Problems on the helical face of RdgC

The target is the recombination-associated protein RdgC from Chloroflexota, possibly a single domain of it. The surface the binder covers is mostly helical and largely greasy, lined with leucine, methionine, phenylalanine and tryptophan. Charged side chains, many of them arginine, are scattered among these, and a short strand region lies at one edge. The binder is a minibinder: two helices joined by a loop. Structures and binding outcomes alike are computed from predicted interfaces; nothing here has been measured.

Target sequence: MTNEQVFVKERFLIVKARLENPNADIEPPIRMRLQREHRLLDRLRHEVPEGEVLATLTDWRVFLGSKLVAHKKATRAQQEAYDAWLRLPRHRKEEVRQPERPSLGTTVKDANGYSWVIDDRFLLMMDDLINRLQKWLAGGG
Starting binder sequence: MSEEDEKVEEILDLIEDMFDAYDDFESNPNPSGEDVKDYIAEMRELLDKAENLLDELEEERAQ

Predicted complex (target, then binder):
């Protein structure tokens, strides 16, 4: 819950309590202003949680997109090196170390020097899951 | 809270766990082979759970 959400909920309760107090001698212009504020706060306290969920889903997809772009950039350098090696004449290929083939995931070396490929599909599957949830929420409304 | 709202909240919690697992693994500069295997297994489990819950939500609405 954000600081803004806490403020809205706390202010809502304060205004509600003042309007509901039978012993409060509120002047009519002040009562009208509090009634308008109460209606606004009531709308804001109900809308913030749903808006927060939709904003969070959007932020998550933006983050995932940035990571997928970064993975493509890292793989691009590997692809270019491999393609350049493939175009070398045979006698030159024997003179240089063959670069690693590009992979569909991120290559990670463990503490023992072994290479692992982490499948980029996890990030794609997360984005698809979030997209499906966004559609489900929109259809439920 | 409705049963659908509970499933949505659980899916959101699972997605947050996926991001936490991803960040924890990415922050490890020197993972062991077991760290890599554990990460892969955790991500698969989390995705499977979230997909099953979302499948349930989608199926219930289609009926």
């Amino acid at each position: 819950m954000t600081n803004e959400q806490v403020f809205v909920k706390e202010r809502f309760l304060i205004v509600k309590a003042r309007l509901e107090n039978p012993n409060a001698d509120i002047e009519p212009p002040i009562r009208m202003r509090l009634q308008r504020e109460h209606r606004l706060l009531d709308r804001l306290r109900h809308e913030v949680p749903e808006g927060e969920v939709l904003a969070t889903l959007t932020d998550w997809r933006v983050f995932l997109g940035s990571k997928l772009v970064a993975h493509k950039k890292a793989t691009r350098a590997q692809q270019e090196a491999y393609d350049a090696w493939l175009r070398l004449p045979r006698h030159r290929k024997e003179e240089v170390r063959q670069p690693e083939r590009p992979s569909l995931g991120t290559t990670v070396k463990d503490a023992n020097g072994y290479s692992w490929v982490i499948d980029d599909r996890f990030l794609l599957m997360m984005d698809d899951l979030i997209n499906r949830l966004q559609k489900w929420l929109a259809g439920g409304g | 809270m409705s049963e659908e709202d509970e499933k949505v909240e659980e899916i959101l919690d699972l997605i947050e766990d996926m991001f936490d697992a991803y960040d924890d693994f990415e922050s490890n500069p020197n993972p062991s082979g077991e760290d890599v295997k554990d990460y892969i297994a955790e991500m698969r489990e989390l995705l499977d759970k979230a997909e099953n819950l979302l499948d349930e939500l989608e199926e219930e609405r289609a009926q």

In the starting model, binder helix 1 lays L12, I15 and F19 against the target's W60, while Y22 reaches the target's F63, K67 and L123. Helix 2 sets Y39, I40, M43 and L47 against the target's F122, and its far end meets the target's R132 and W136. In each problem, the template is the best design so far.

1. Problem: The variant carries A50T, L57I and E58R, all on binder helix 2. In the template, A50 touches the target's L129. L57 touches W136 and hydrogen-bonds to it through the binder's backbone, and E58 forms a salt bridge with R132. Would it be possible for you to tell me how binding shifts, if at all, with this variant?
Solution: It shifts downward, by a large predicted margin, and the template stands. The model gives no reliable placement, so no new contacts can be read. One likely factor is that R58 would bring positive charge towards the target's R132, but the three substitutions cannot be separated.

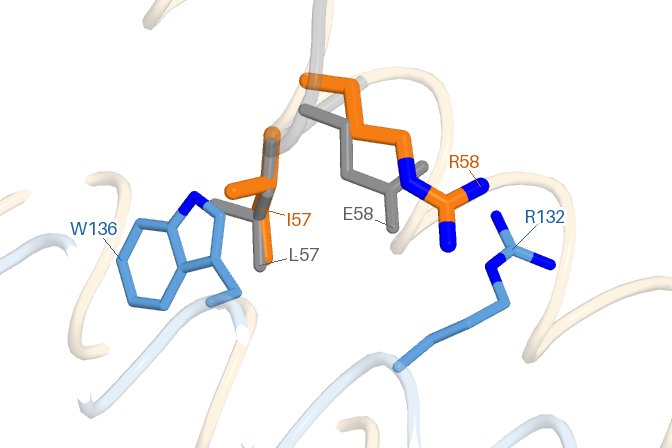
Close-up of L57I and E58R laid onto the earlier design's pose, with the old side chains gray, the new ones orange and the target's R132 and W136 blue. Only one of the repeated predictions is pictured each time, with dashes for its possible hydrogen bonds; only those that persist from model to model count as bonds in the text.

2. Problem: The variant carries L57Y and E58L, near the end of helix 2. As before, L57 sits on the target's W136 with a backbone hydrogen bond, and E58 pairs with the target's R132. Determine whether binding rises after the double substitution.
Solution: No, it is predicted to fall a long way, and the template stands. Again the pose is too uncertain to show what the new residues touch. Tyrosine is much bulkier than leucine and may not fit at position 57, though this pair does not isolate it.

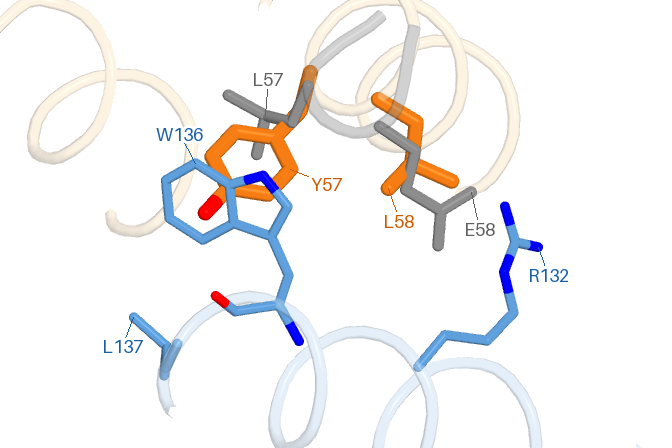
Close-up of L57Y and E58L laid onto the earlier design's pose, with the target's R132, W136 and L137.

3. Problem: The variant carries E16M on helix 1, with I40V and E51T on helix 2. E16 only grazes the target's W60, I40 touches I118 and F122, and E51 lies loosely near M125, L129 and R132. True or false: relative to the template, these substitutions would favor binding to the target.
Solution: True, by a plain predicted margin, and this variant becomes the template. M16 now rests against the target's R11, E37, L41 and W60. V40 keeps F122 but loses I118, and T51 stays peripheral. Elsewhere, the loop gives up its contacts with the target's A111. Methionine's greasy side chain probably suits W60 and L41 better than a charged one, though the gain belongs to the trio.

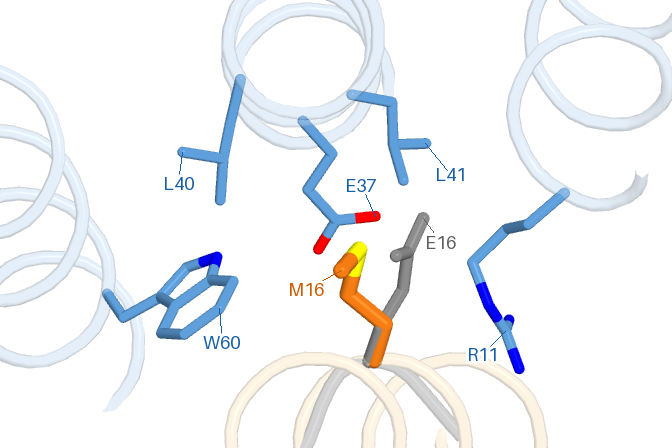
Close-up of E16M, with the old binder laid onto the new pose and the target's R11, E37, L40, L41 and W60.

4. Problem: The variant carries G33D and V40I, both on helix 2. G33 has no steady contact, and V40 touches the target's F122. Does the pair reduce binding to the target?
Solution: No, predicted binding holds, and the template is kept. D33 finds no steady partner, and I40 stays on F122. Valine and isoleucine are both greasy and close in size, which may be why the exchange matters little.

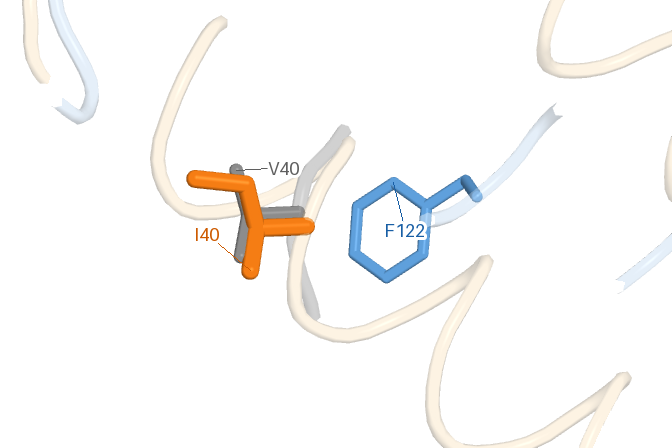
Close-up of V40I beside the target's F122.

5. Problem: The variant carries E9D on helix 1 and L54F on helix 2. E9 touches the target's L44, while L54 covers L129, R132 and L133. Would it be possible for you to tell me how binding shifts, if at all, with this variant?
Solution: It shifts downward, plainly though not drastically, in the prediction, so the template stays. D9 only skims L44. F54 keeps R132 and L133 and gains the target's W136, but loses L129, and L57's backbone hydrogen bond to W136 disappears. The larger ring may fit less well than leucine, though E9D could share the blame.

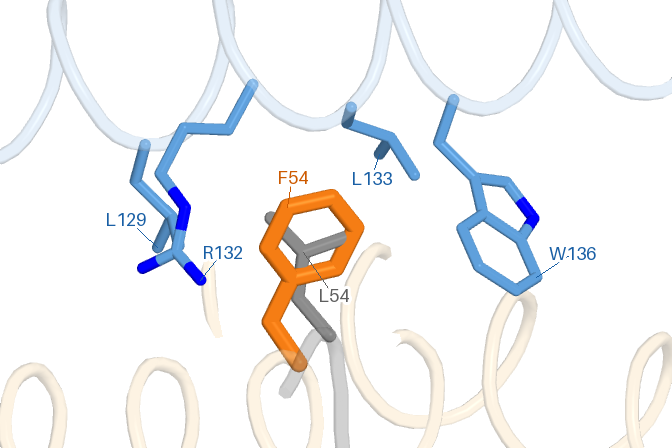
Close-up of L54F with the target's L129, R132, L133 and W136.

6. Problem: The variant carries E9I and D13K, both on helix 1. E9 touches the target's L44, and D13 hovers near the target's E4, F7, V8 and R11 without settling on any. Determine whether binding rises after the two substitutions.
Solution: Yes, it rises by a large predicted margin, and this variant becomes the template. I9 now touches the target's E4 and V48, K13 rests on F7, and neighboring D5 also reaches V48. A likely reason is that the pair removes two negative charges from the neighborhood of the target's E4. Their separate shares are unknown.

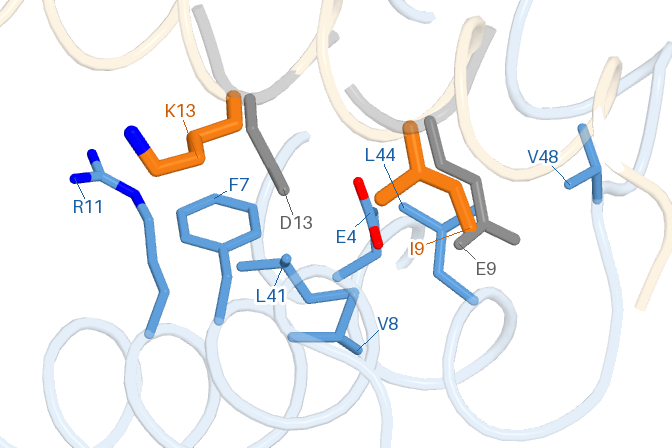
Close-up of E9I and D13K with the target's E4, F7, V8, R11, L41, L44 and V48.

7. Problem: The variant carries M18S and F19R, in the middle of helix 1. M18 touches the target's M126, and F19 is surrounded by R33, W60, F63, L64 and M126. True or false: relative to the template, the pair would favor binding to the target.
Solution: False; it is predicted to disfavor binding strongly, and the template stands. S18 still meets M126, but R19 keeps only R33 and F63. A charged side chain is probably a poor replacement for an aromatic one on this greasy patch, especially with the target's R33 nearby. M18S may add to the loss.

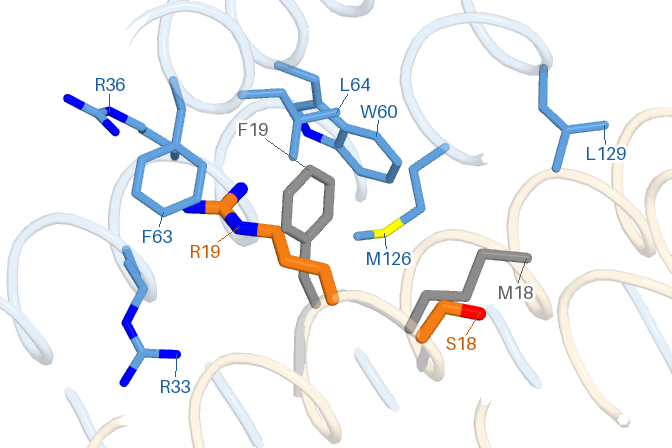
Close-up of M18S and F19R with the target's R33, R36, W60, F63, L64, M126 and L129.

8. Problem: The variant carries M18L and Y22Q on helix 1 and G33D on helix 2. M18 touches the target's M126, Y22 touches K67 and L123, and G33 lies loosely near D110, A111 and W116. Does this trio reduce binding to the target?
Solution: No, predicted binding holds, and the template is kept. L18 stays on M126, Q22 moves from K67 and L123 to M126, and D33 has no steady partner. Leucine is greasy like methionine, which fits the even result at 18. The contacts do not explain why losing Y22 costs so little.

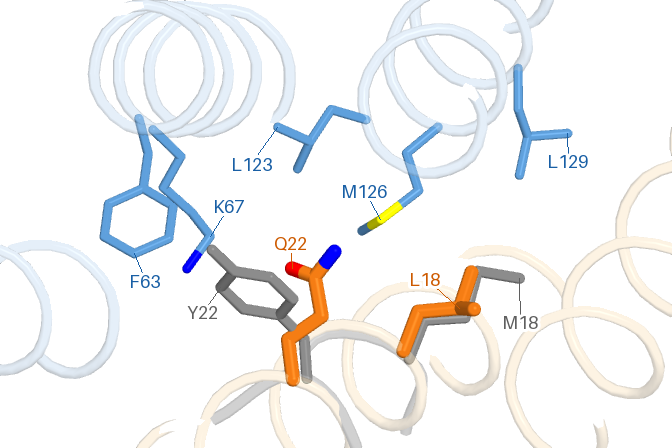
Close-up of M18L and Y22Q with the target's F63, K67, L123, M126 and L129.

9. Problem: The variant carries E4M and D20S on helix 1 and E58K on helix 2. The binder's E4 touches the target's W136, D20 forms a salt bridge with R11, and E58 forms one with R132. Would it be possible for you to tell me how binding shifts, if at all, with this variant?
Solution: It shifts downward, by a large predicted margin, and the template stands. M4 leaves W136 and lies loosely near the target's V48 and V53, S20 touches nothing steadily, and K58 faces R132. Like charges at that last site probably repel, but the three substitutions arrive together.

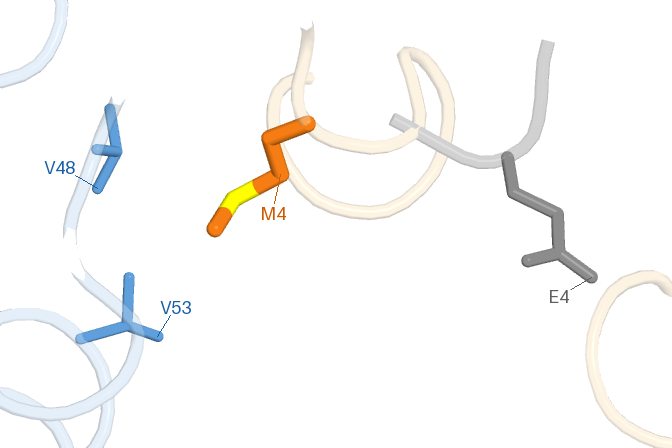
Close-up of E4M, with the old binder laid onto the new pose and the target's V48 and V53.

10. Problem: The variant carries M16L and F25M on helix 1. M16 touches the target's F7, R11, E37, L41 and W60, and F25 touches I118. Determine whether binding rises after the two substitutions.
Solution: No, it is predicted to fall, by a plain margin, and the template stays. L16 keeps most of its neighbors but loses L41, while its backbone gains a hydrogen bond to the target's R11. M25 touches nothing steadily. Leucine's shorter reach may matter at 16, though F25M could equally be responsible.

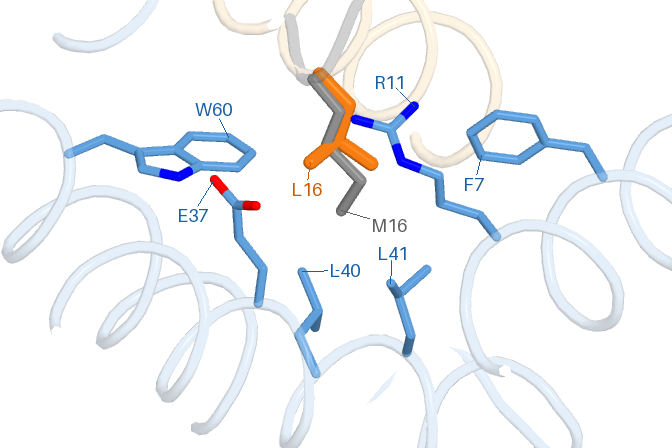
Close-up of M16L with the target's F7, R11, E37, L40, L41 and W60.

11. Problem: The variant carries I15L, M18Q and D20L, all on helix 1. I15 touches the target's W60, L129 and I130, M18 touches M126, and D20 pairs with R11. True or false: relative to the template, these substitutions would favor binding to the target.
Solution: False; the prediction is a large loss, and the template stands. L15 keeps all three neighbors, Q18 stays on M126, and L20 drops the salt bridge for a loose approach to the target's R18. Polar glutamine is probably less at home against M126 than methionine, but no single substitution is isolated.

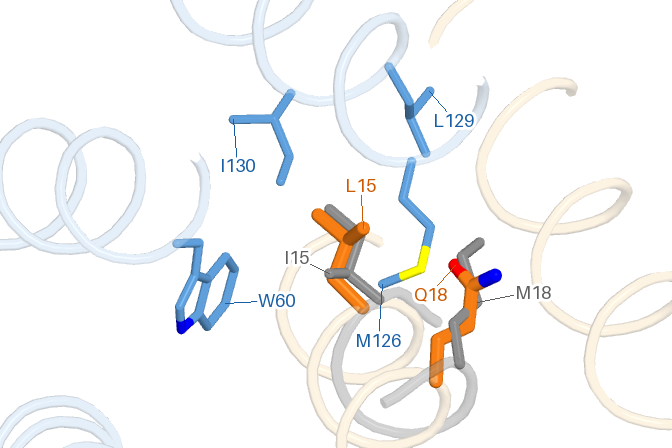
Close-up of I15L and M18Q with the target's W60, M126, L129 and I130.

12. Problem: The variant carries S32F in the loop, with Y39F and E58W on helix 2. S32 lies loosely near the target's D110, Y39 touches I118 and F122, and E58 pairs with R132. Does this trio reduce binding to the target?
Solution: No, predicted binding holds, and the template is kept. F32 finds no steady contact, F39 keeps F122 but not I118, and W58 rests on the target's K135 and W136. That new aromatic contact may make up for the lost salt bridge.

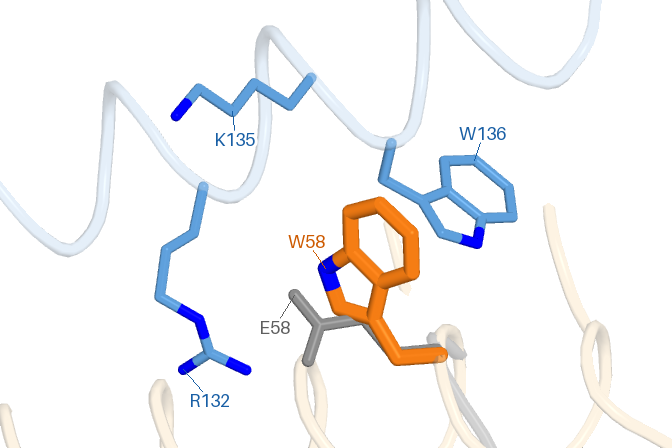
Close-up of E58W with the target's R132, K135 and W136.

13. Problem: The variant carries F19M and F25I on helix 1 and P31Q in the loop. F19 touches the target's R33, W60, F63, L64 and M126, F25 touches I118, and P31 touches V108. Would it be possible for you to tell me how binding shifts, if at all, with this variant?
Solution: It doesn't shift appreciably in the prediction, and the template is kept. M19 loses only M126, I25 stays on I118, and Q31 keeps V108 while adding a backbone-to-backbone hydrogen bond with the target's D110. Both helix replacements are still greasy, which probably preserves the fit.

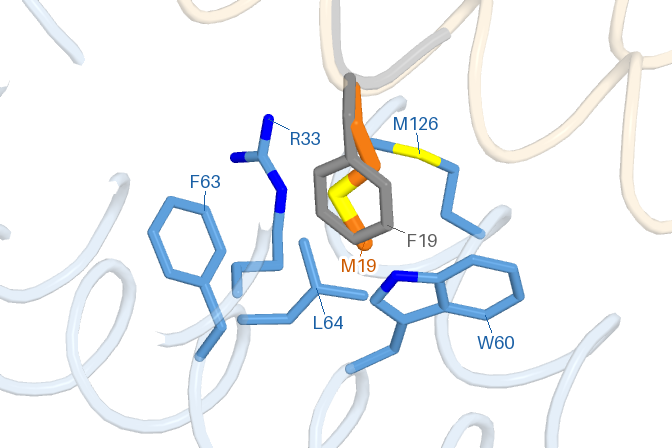
Close-up of F19M with the target's R33, W60, F63, L64 and M126.

14. Problem: The variant carries D20S on helix 1, with L54M and E58L on helix 2. D20 pairs with the target's R11, L54 covers L129, R132 and L133, and E58 pairs with R132. Determine whether binding rises after the three substitutions.
Solution: No, it stays flat in the prediction, and the template is kept. S20 has no steady partner, but binder D17 now pairs with R11. M54 keeps its neighbors and adds the target's W136, which L58 also touches. These greasy contacts may offset the lost charge pairing at 58.

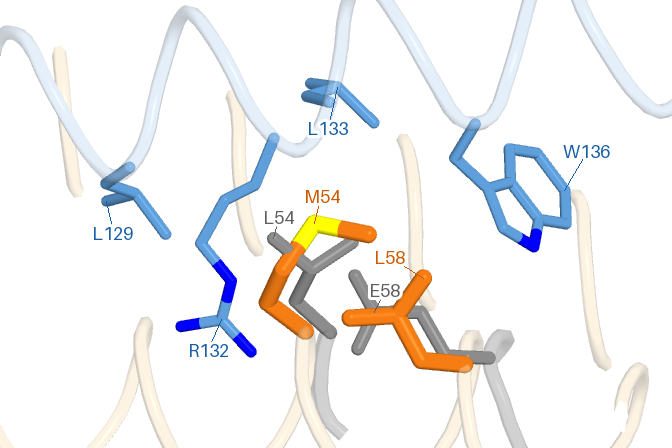
Close-up of L54M and E58L with the target's L129, R132, L133 and W136.

15. Problem: The variant carries M43V and L54M, both on helix 2. M43 touches the target's F122 and M126, and L54 covers L129, R132 and L133. True or false: relative to the template, the pair would favor binding to the target.
Solution: False; binding is predicted to be essentially unaffected, and the template is kept. V43 keeps F122 but loses M126, while M54 keeps its neighbors and adds W136. Each swap trades one greasy side chain for another, which probably explains the small effect.

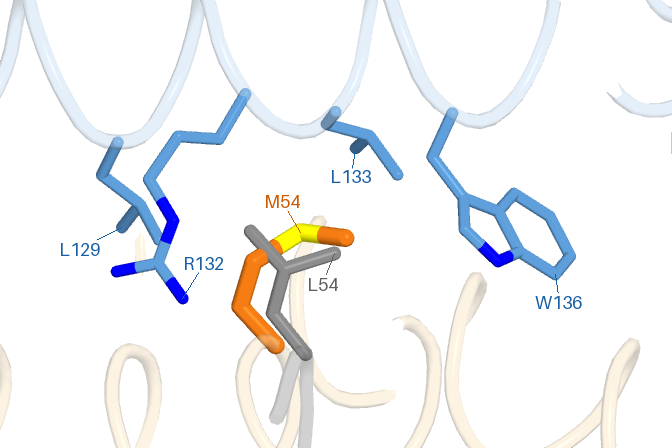
Close-up of L54M with the target's L129, R132, L133 and W136.

16. Problem: The variant carries E6P near the start of helix 1 and S32N in the loop. The binder's E6 lies against the target's E4, an approach of like charges, and S32 is loosely near D110. Does the pair reduce binding to the target?
Solution: Yes, it reduces it, by a large predicted margin, and the template stands. P6 still touches the target's E4, and N32 has no steady contact. Nearby, binder E4 leaves W136, and D5 and I9 leave V48. Proline fits poorly inside a helix, so it may disturb this whole stretch.

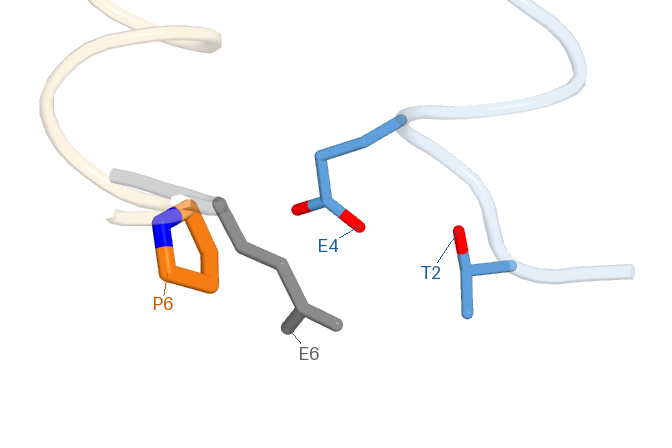
Close-up of E6P with the target's T2 and E4.

The best design overall is the variant from problem 6, which carries E9I, D13K, E16M, I40V and E51T relative to the start. It is predicted to bind far better than the starting design.

Final binder sequence: MSEEDEKVIEILKLIMDMFDAYDDFESNPNPSGEDVKDYVAEMRELLDKATNLLDELEEERAQ

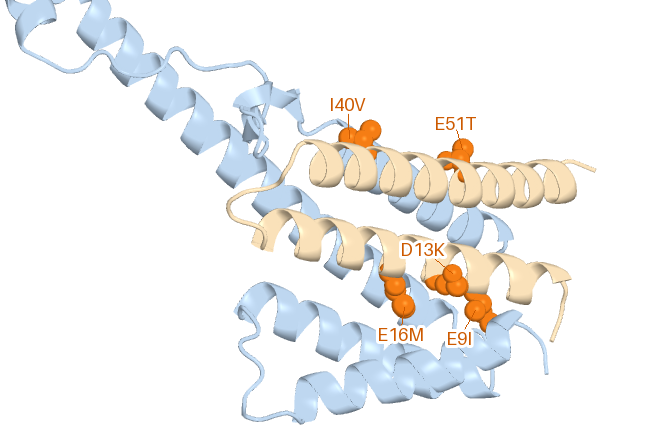
The whole final complex, with the target pale blue, the binder pale orange and the side chains that differ from the start shown as orange spheres.

What this target wants from a binder

The predictions favor a greasy stripe along helix 1. Position 16 does best with methionine, beside the target's W60 and L41; glutamate and leucine both appear in weaker designs. Position 19 accepts phenylalanine or methionine, while arginine appears in a steep loss. Position 18 accepts methionine or leucine, and the variants with serine or glutamine there fall sharply. Near the target's E4, isoleucine at 9 and lysine at 13 are favored as a pair over acidic residues.

On helix 2, valine or isoleucine serves at 40 against the target's F122. Position 54 takes leucine or methionine, with phenylalanine doubtful. Leucine is the safest choice at 57, since both variants that replace it fall far, though neither tests it alone. Position 58 tolerates glutamate, leucine or tryptophan; lysine and arginine, facing the target's R132, appear only in large losses.

What to avoid, then, is positive charge near R132, polar or charged side chains in the middle of the helix 1 stripe, and proline near the start of that helix. Most of these substitutions were modelled in company, so each lesson is a lead to test singly.